Target sequence: MTRLRRAPDRHSLAFVVRIERINGVSSLVQRTIARLRLNKILGGVFVKVTPETIKTLCIVEPYVTWGFPNLKSVRELILKRGQAKVKNKVIPLTDNTVIEEHLGKFDVICLEDLIHEIAFPGKNFLAISRFLRPFQLIGPSRYQE

Starting binder sequence: MDRAERAAEKLARLAPYGLTPDEILEIYLAIGGASGASEDEAERRKREFRRKLEEYLRRQRRQ

Folding the sequences together gives this model.
């Protein structure tokens, strides 16, 4: 008789996209959107799935959508649109030296390390994910915030 | 996971902002619409998403 393991937990990572304007909504919603760093429509951020973050998403539910990307999807997004913000300058994620300088304290020394730490959130996820600039998914010139 | 099926309803709300169906599909994929799928299954999910999106866009015009 074989021993069966429990199924693994379903999701540890979410990707959240803002899909609505927030002009005129309650101050609670506006502050919550700001905490998520979703300050532009069609901005996107990675979020570690916890009971606390799920509550946060429920507060802003009408103004966002989210899903649960796998490693392949995370890699593709970071490679296509990934940027960091260093000293108010936007830098591309092509230079592992910059990654090691800012994230080496978490043993993240190259782009693949960064991708892995996002796709499989651990204890340092918040700091690592905030190194990434919120993603801008589609050309934003059509909207005013 | 099954949030992807409800994504078409929410993402249809982007059409008044001037996004094309293809741009809306890109957002669906970014939130993991085809995650874990084989190439054939990913294409099926893209077609199903596009079909559901068109249904919701038609409903918006009727309203």
């Amino acid at each position: 008789m074989t021993r069966l393991r429990r199924a693994p937990d379903r999701h540890s990572l979410a990707f959240v996209v803002r899909i609505e304007r927030i002009n005129g909504v309650s101050s609670l919603v506006q502050r919550t959107i700001a905490r998520l760093r979703l300050n532009k429509i069609l901005g996107g951020v990675f979020v570690k799935v916890t009971p606390e973050t799920i509550k946060t998403l429920c507060i802003v539910e009408p103004y966002v959508t989210w899903g649960f990307p796998n490693l392949k999807s995370v890699r593709e997004l970071i490679l296509k649109r990934g940027q960091a913000k260093v000293k108010n300058k936007v830098i591309p994620l092509t230079d592992n030296t910059v990654i090691e300088e800012h994230l080496g304290k978490f043993d993240v020394i190259c782009l693949e390390d960064l991708i892995h730490e996002i796709a499989f959130p651990g204890k340092n996820f918040l700091a690592i994910s905030r190194f990434l600039r919120p993603f801008q998914l589609i050309g934003p010139s059509r909207y005013q915030e | 996971m099954d949030r992807a099926e409800r994504a078409a309803e929410k993402l249809a709300r982007l059409a008044p902002y001037g996004l094309t169906p293809d741009e809306i599909l890109e957002i669906y994929l970014a939130i993991g619409g085809a995650s874990g799928a084989s190439e054939d299954e990913a294409e099926r999910r893209k077609r199903e998403f596009r079909r559901k999106l068109e249904e919701y866009l038609r409903r918006q015009r009727r309203q």

The target was the large ribosomal subunit protein uL30-like ferredoxin-like fold domain-containing protein from Boreoeutheria. Its site combined nonpolar side chains (F15, I19, I41, L42, W66, L137, I138) with charged ones (E20, E61, K80, R81, R142). The 63-residue minibinder, which served as the first baseline, met it through helices 1 and 2 and adjoining loops. All structures and outcomes below were predicted by computation, and none was tested experimentally. Residues are the binder's unless assigned to the target.

The first design was R3M+L14F+G32E. In helix 1, R3 had no steady contact and L14 rested on target I19 and L42, while loop residue G32 grazed target P69. The mutant looked like a large step backward in the prediction, with no reliable pose. Phenylalanine may have crowded the space leucine filled, although it was not tested alone.

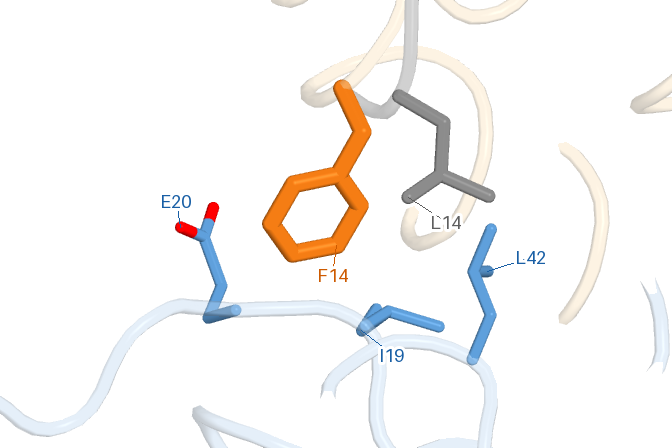
L14F, overlaid on the earlier pose, near target I19, E20 and L42, with the old side chain gray, the new one orange and the target blue. Here and below, any dashes link polar atoms that lie close in one sampled model; the text counts only contacts that most of the models share.

Y17K replaced a helix 1 tyrosine that hydrogen-bonded to target E20 and lay against target R21, I41 and Y143. Predicted affinity was similar to that of the baseline, which was kept. Lysine formed a salt bridge with target E20 and still reached target I41, perhaps offsetting the lost ring contacts.

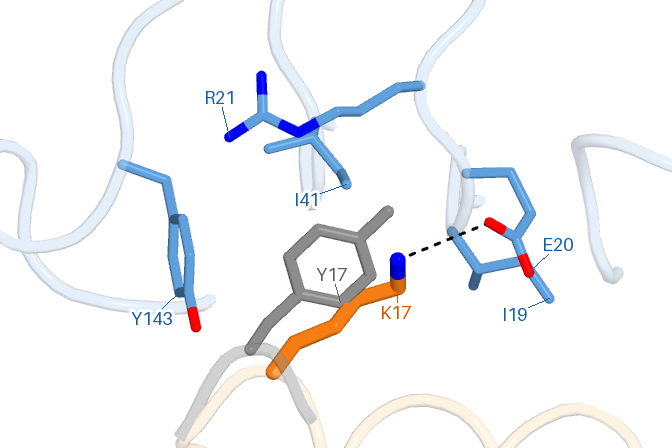
Y17K beside target I19, E20, R21, I41 and Y143.

In K10I+E26Y+I31Y+G36Q, the original K10 of helix 1 touched target I19, paired with target E61 and hydrogen-bonded to the backbone of target E61 and V64. In helix 2, E26 paired with target K80 and R81, and I31 contacted target W66 and shared a backbone hydrogen bond with target F68. Loop residue G36 brushed target N70. Predicted binding dropped sharply, and the binder could not be placed confidently. Removing charged partners from both helices was a plausible cause.

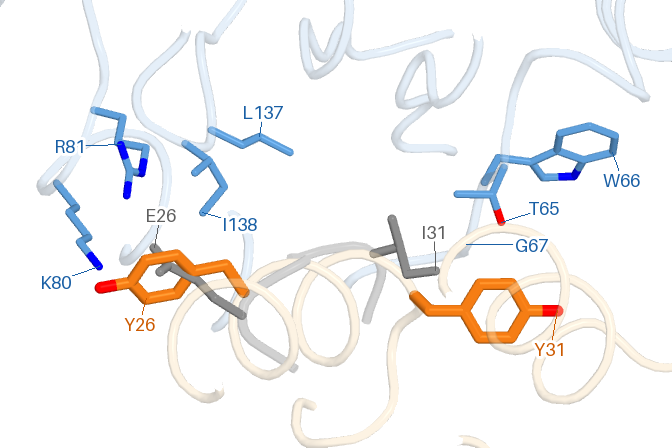
I31Y and E26Y, overlaid on the earlier pose, near target W66, K80 and R81.

D2S altered an N-terminal residue with no steady target contact. It left the modelled hold on the target tighter and became the baseline. Serine made no steady contact either, so the interface did not explain the gain.

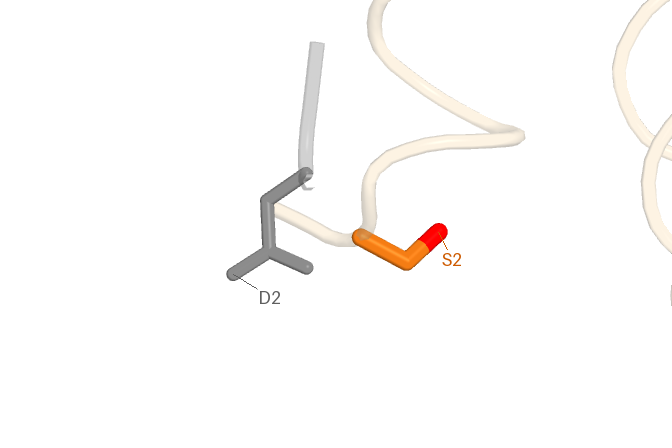
D2S, with the old binder overlaid on the new pose and no target residue close enough to draw.

K10W+G18Q+E26W+I31L changed the partners of target E61 (K10), R81 (E26) and W66 (I31), together with G18, whose backbone hydrogen-bonded to target R142 from the loop after helix 1. The prediction marked a large setback, without a dependable pose. Tryptophan could replace neither salt bridge, and its bulk may have added to the cost.

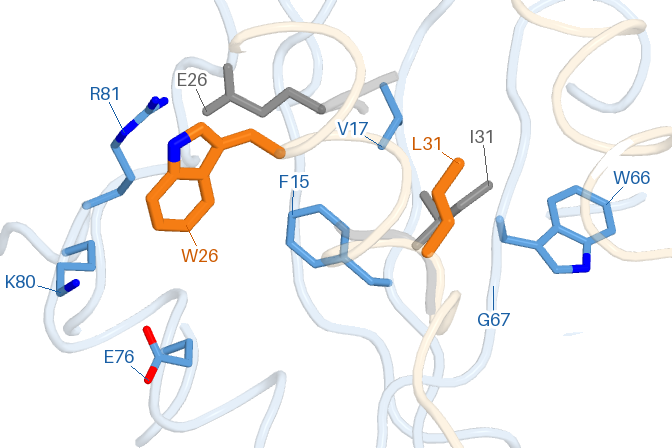
I31L and E26W near target F15, V17, W66, K80 and R81.

M1P+I31V+A37P combined two loop positions lacking steady contacts with I31, which lay on target W66. Predicted affinity was higher, and all three mutations were carried forward. V31 retained target W66 and the backbone bond to target F68, adding target F15 and T65. L11 gained target I19 and T65, while S35 lost contacts with target P69 and N70. The smaller valine may have seated better, or the prolines, which remained off the target, may have stiffened their loops.

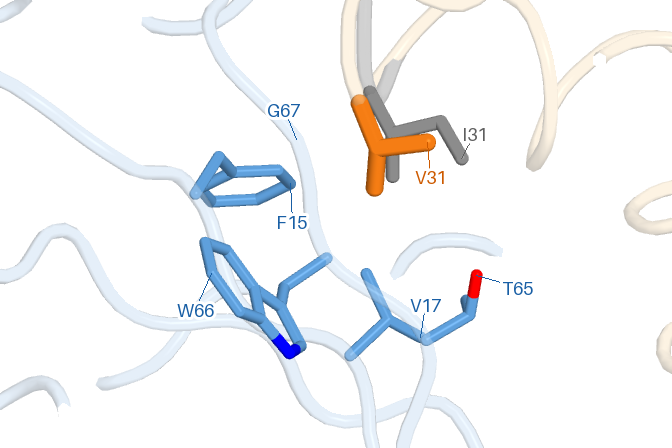
I31V among target F15, V17, T65, W66 and G67.

Y17Q removed a tyrosine that now hydrogen-bonded to target E20 and the backbone of target R21, and leaned on target R21 and I41. Computed binding fell steeply. Glutamine made no steady contact, and R13 lost its bond to the backbone of target P62. With neither a ring for packing nor a charge for target E20, glutamine probably had little to offer here.

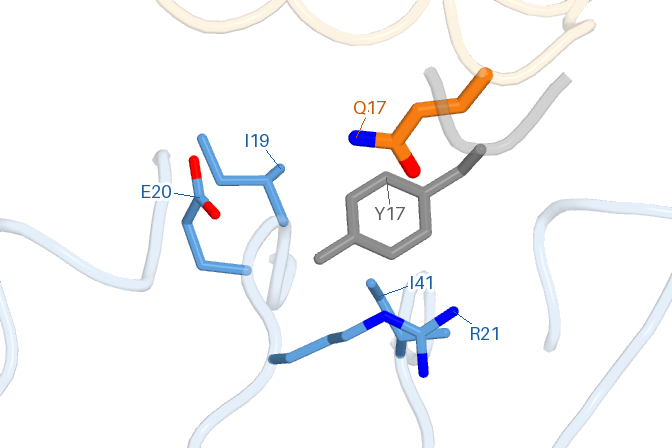
Y17Q beside target I19, E20, R21 and I41.

K10Y+L14H+G18D+A30L altered K10 at target E61, L14 at target I19 and L42, G18 at target R142, and helix 2 residue A30 at target F15. The predicted hold was far looser, and no credible pose emerged. A lost salt bridge and a polar histidine on a nonpolar patch could each have contributed.

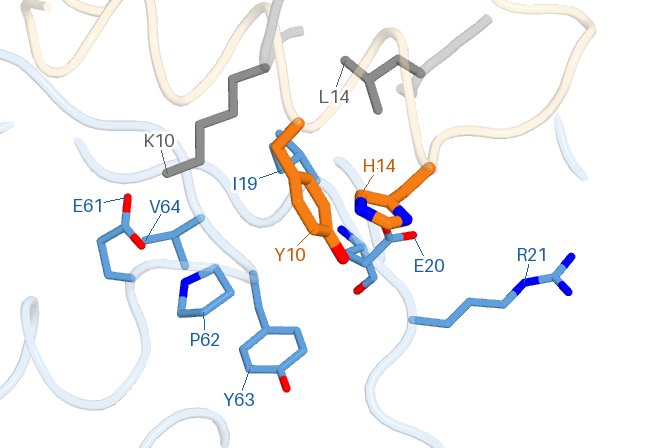
K10Y and L14H, overlaid on the earlier pose, near target I19, E20, E61 and V64.

Y17F+G18S+L29E removed the hydroxyl of Y17, the partner of target E20, gave a side chain to G18 at target R142, and charged L29, which skimmed target S73 from helix 2. The model indicated a major step backward and found no convincing placement. Phenylalanine cannot donate tyrosine's side-chain hydrogen bond, and the loop may have depended on glycine's flexibility, but these effects were not separated.

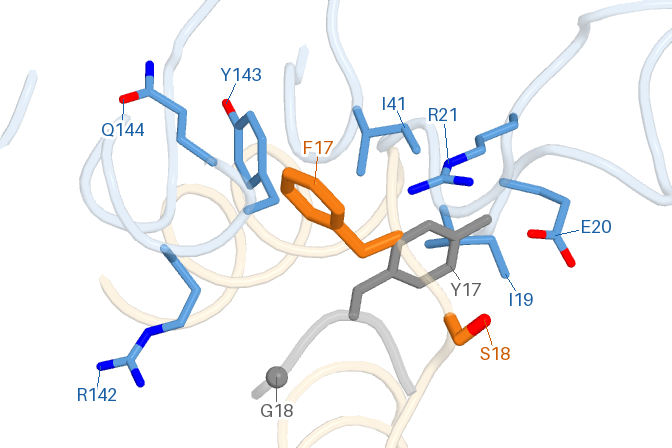
Y17F and G18S, overlaid on the earlier pose, near target E20, R21, I41 and R142.

R13Y+G18A+E26I replaced R13 of helix 1, which paired with target E20 and bonded to the backbone of target P62, along with G18 at target R142 and E26 at target K80 and R81. Expected affinity was much lower, and the pose was unresolved. Charge pairing on both helices was again removed, a likely contributor.

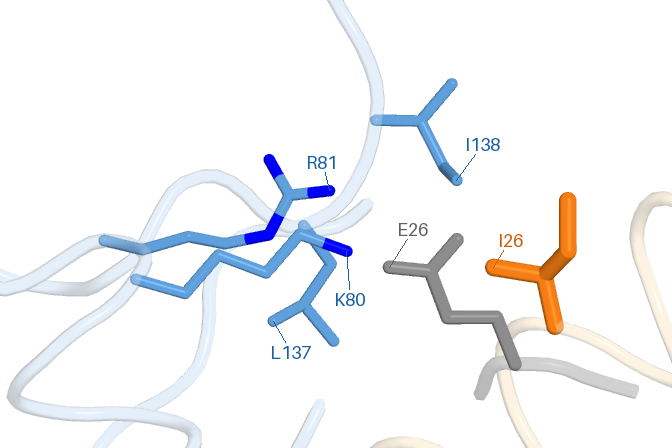
E26I, overlaid on the earlier pose, near target K80, R81, L137 and I138.

In R3L+L29V+S35D+A42S, neither R3 nor A42 of helix 3 had a steady contact. L29 grazed target S73, and loop residue S35 grazed target F68 and N70. Predicted binding rose, and this design became the baseline. D35 lay against target N70 and hydrogen-bonded to its backbone and to target S73, whereas the other three positions gained no contacts. A30 gained target L137, V31 lost target F15 and T65, and L11 lost target I19. Aspartate accepts hydrogen bonds well and may have secured the loop, though it was not isolated.

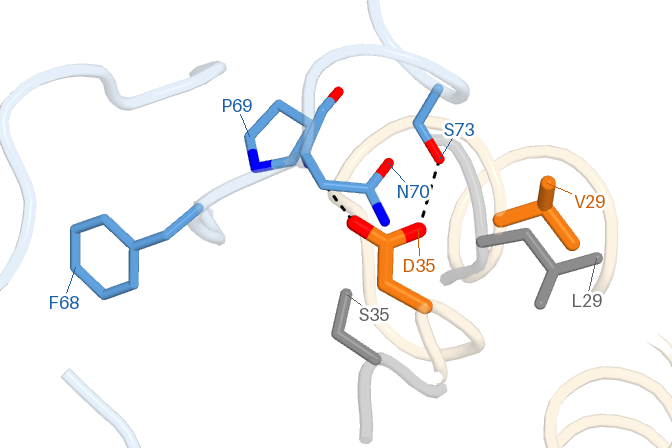
S35D and L29V near target F68, P69, N70 and S73.

A4S+Y17K+R62A changed Y17, which contacted target E20, R21 and I41, plus A4 in helix 1 and R62 near the C terminus, neither steadily in contact. The modelled hold loosened. K17 made only a salt bridge with target E20, and A30 exchanged target L137 for target L77. Lost ring packing may have been part of the cost.

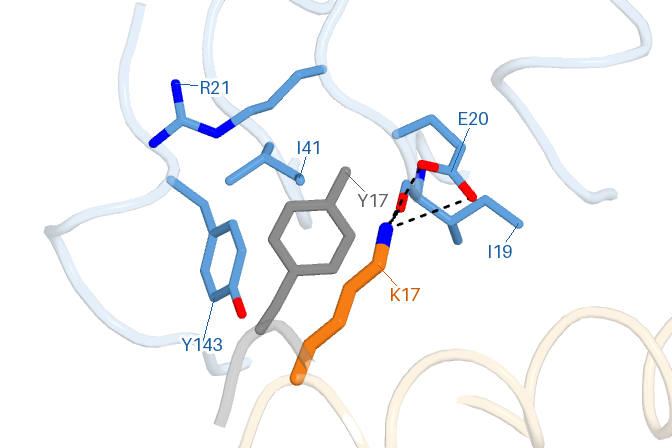
Y17K beside target I19, E20, R21, I41 and Y143.

Y17K was then applied alone to the same baseline, replacing the tyrosine at target E20, R21 and I41. It was predicted to be a step backward. Lysine again paired with target E20 but, unlike in the earlier single mutant, missed target I41. The charge seemingly compensated for the ring only when some packing survived.

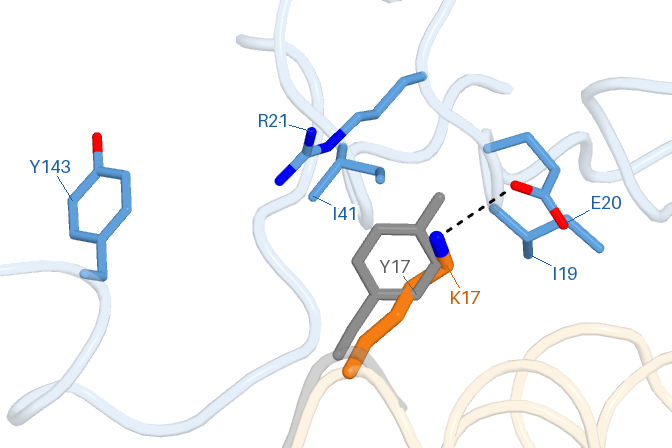
Y17K as a single mutation, with target E20, R21, I41 and Y143.

Y17R+E23S+A30Y+V31A changed Y17 at target E20 and three helix 2 residues. E23 paired with target R142 and touched target I138, A30 lay on target F15 and L137, and V31 met target W66 and F68. Predicted affinity was far lower, and the pose shifted. R17 paired with target E20, but S23 lacked the salt bridge. Y30 reached target F15, S73 and L77, while the backbone of A31 bonded to target T65, W66 and G67 instead of F68. The altered side-chain sizes may have displaced helix 2.

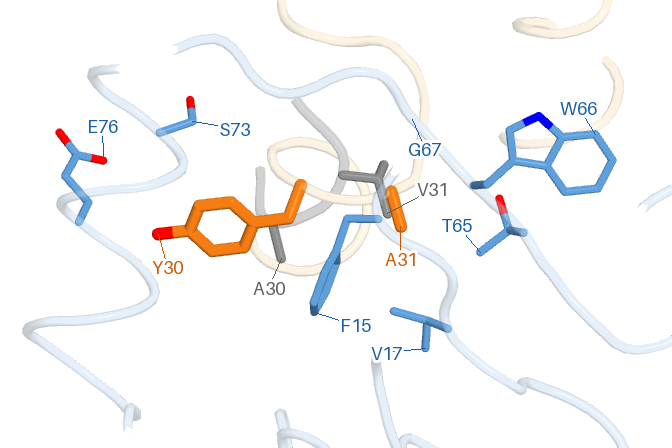
V31A and A30Y near target F15, V17, T65, W66 and S73.

A4S alone changed a helix 1 alanine with no steady contact. Computed binding dropped. S4 also stayed off the target, while Y17 lost its packing against target E20 and A30 traded target L137 for target L77. Serine's lower helix propensity offered a possible indirect explanation.

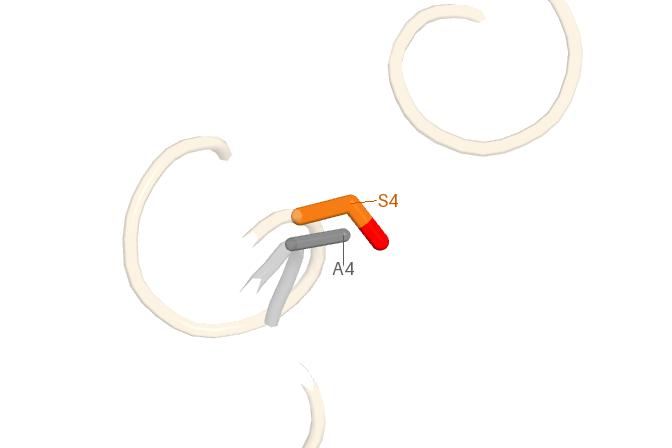
A4S, with no target residue close enough to draw.

Y17L+G18A+E26Q+E39Q altered Y17 at target E20, R21 and I41, G18 at target R142, and two glutamates, E26 paired with target R81 and E39 of helix 3 paired with target K72. The predicted hold became much looser. L17 kept only target I41, A18 scarcely reached target R142, and both salt bridges became neutral hydrogen bonds. These weakened polar contacts probably added up.

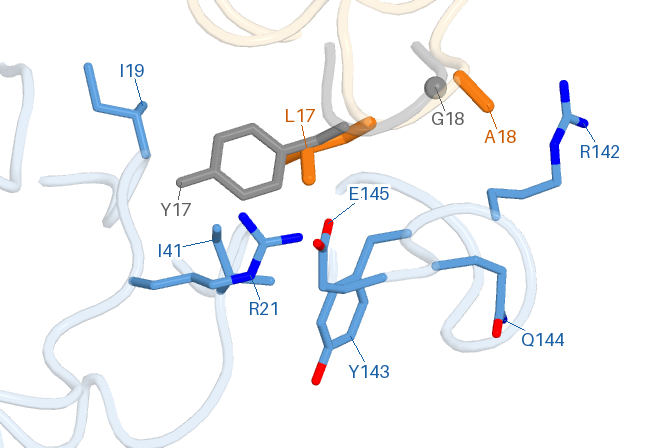
Y17L and G18A near target R21, I41, R142 and Y143.

A7I+L25I+G36A changed A7 in helix 1 and L25 in helix 2, both without steady contacts, and G36, which brushed target N70. The mutant appeared weaker in the prediction. I7 reached target W66, and I25 and A36 made no steady contact. Y17 lost target R21 and its packing on target E20, which may have outweighed the new nonpolar contact.

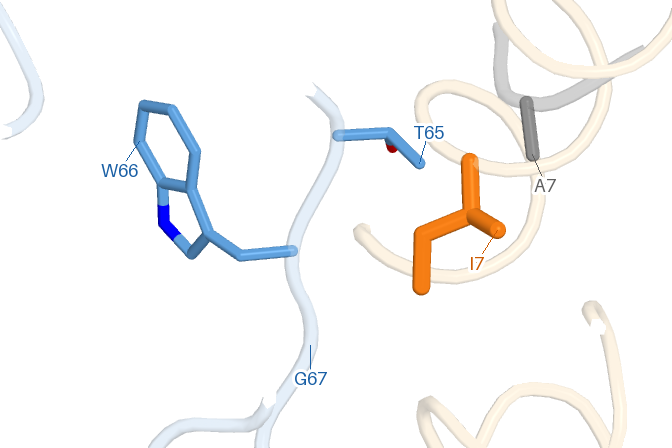
A7I near target T65, W66 and G67.

R13L+P16N+V31L+E39F replaced the salt-bridge partners of target E20 (R13) and K72 (E39), V31 on target W66, and P16, a helix 1 residue without steady contact. Predicted affinity was lower. L31 spread across target F15, V17, T65, W66 and G67 and kept the backbone bond to target F68. L13 only grazed target E20, however, and N16 and F39 made no steady contact. Broader packing apparently did not repay the lost charge pairs.

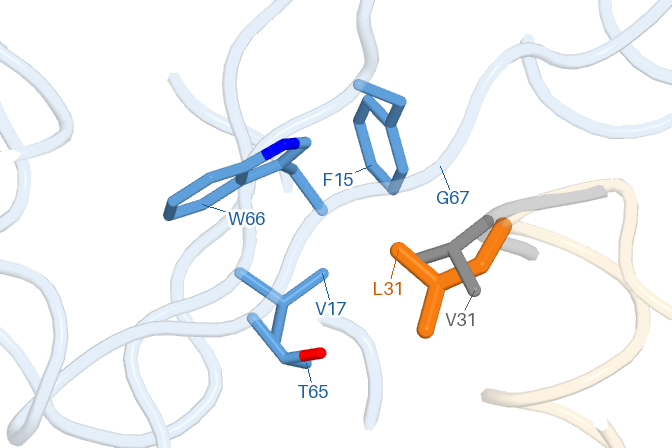
V31L among target F15, V17, T65, W66 and G67.

L11M+G18E+A30I+D35Y changed L11 on target T65, G18 at target R142, A30 on target F15 and L137, and D35, bonded to target N70 and S73. Modelled binding fell heavily, leaving no trustworthy pose. Larger side chains at positions 18, 30 and 35 may not have fitted, but none could be singled out.

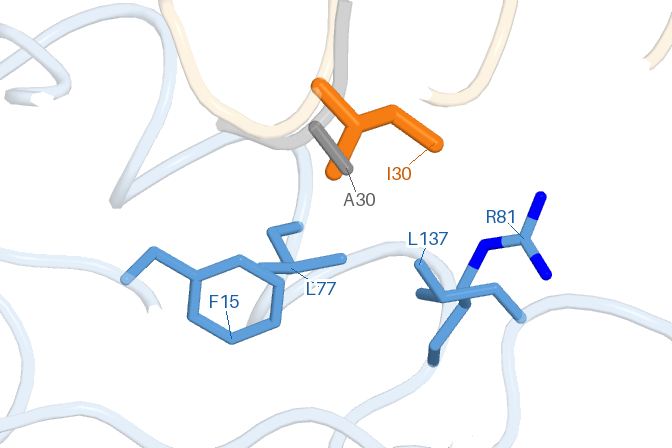
A30I near target F15, L77, R81 and L137.

The best design overall carried M1P+D2S+R3L+L29V+I31V+S35D+A37P+A42S. It had a confidently modelled interface and was predicted to bind far better than the starting binder.

Final binder sequence: PSLAERAAEKLARLAPYGLTPDEILEIYVAVGGADGPSEDESERRKREFRRKLEEYLRRQRRQ

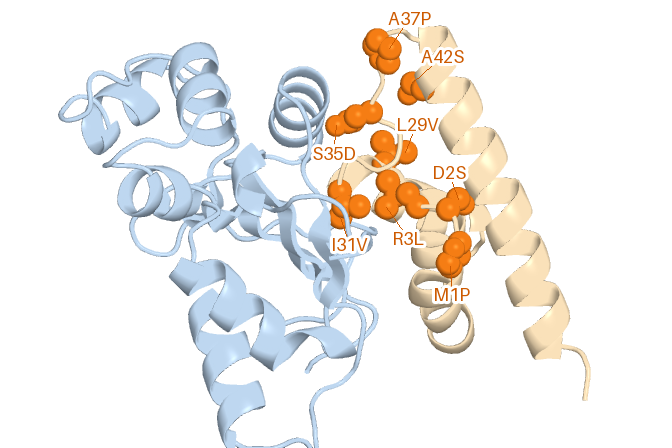
The final complex, with the target pale blue, the binder pale orange and side chains differing from the start as orange spheres.

The predictions favored a binder that matched this target's charges, with K10 at target E61, R13 at target E20, and E23, E26 and E39 at target R142, R81 and K72. They favored moderate nonpolar side chains alongside these, with L11 on target T65, L14 on target I19 and L42, L19 on target L42, and compact A30 and V31 on target F15, L137 and W66. The backbone of V31 also bonded to target F68. Position 17 was best served by tyrosine, which both packed and hydrogen-bonded, and the preferred loops had glycine at 18 and aspartate at 35 facing target N70 and S73. The predictions disfavored glutamine at 17 and serine at 4. Designs that neutralized salt bridges, replaced G18 or enlarged A30 also fared worse, although those changes were only made in combination.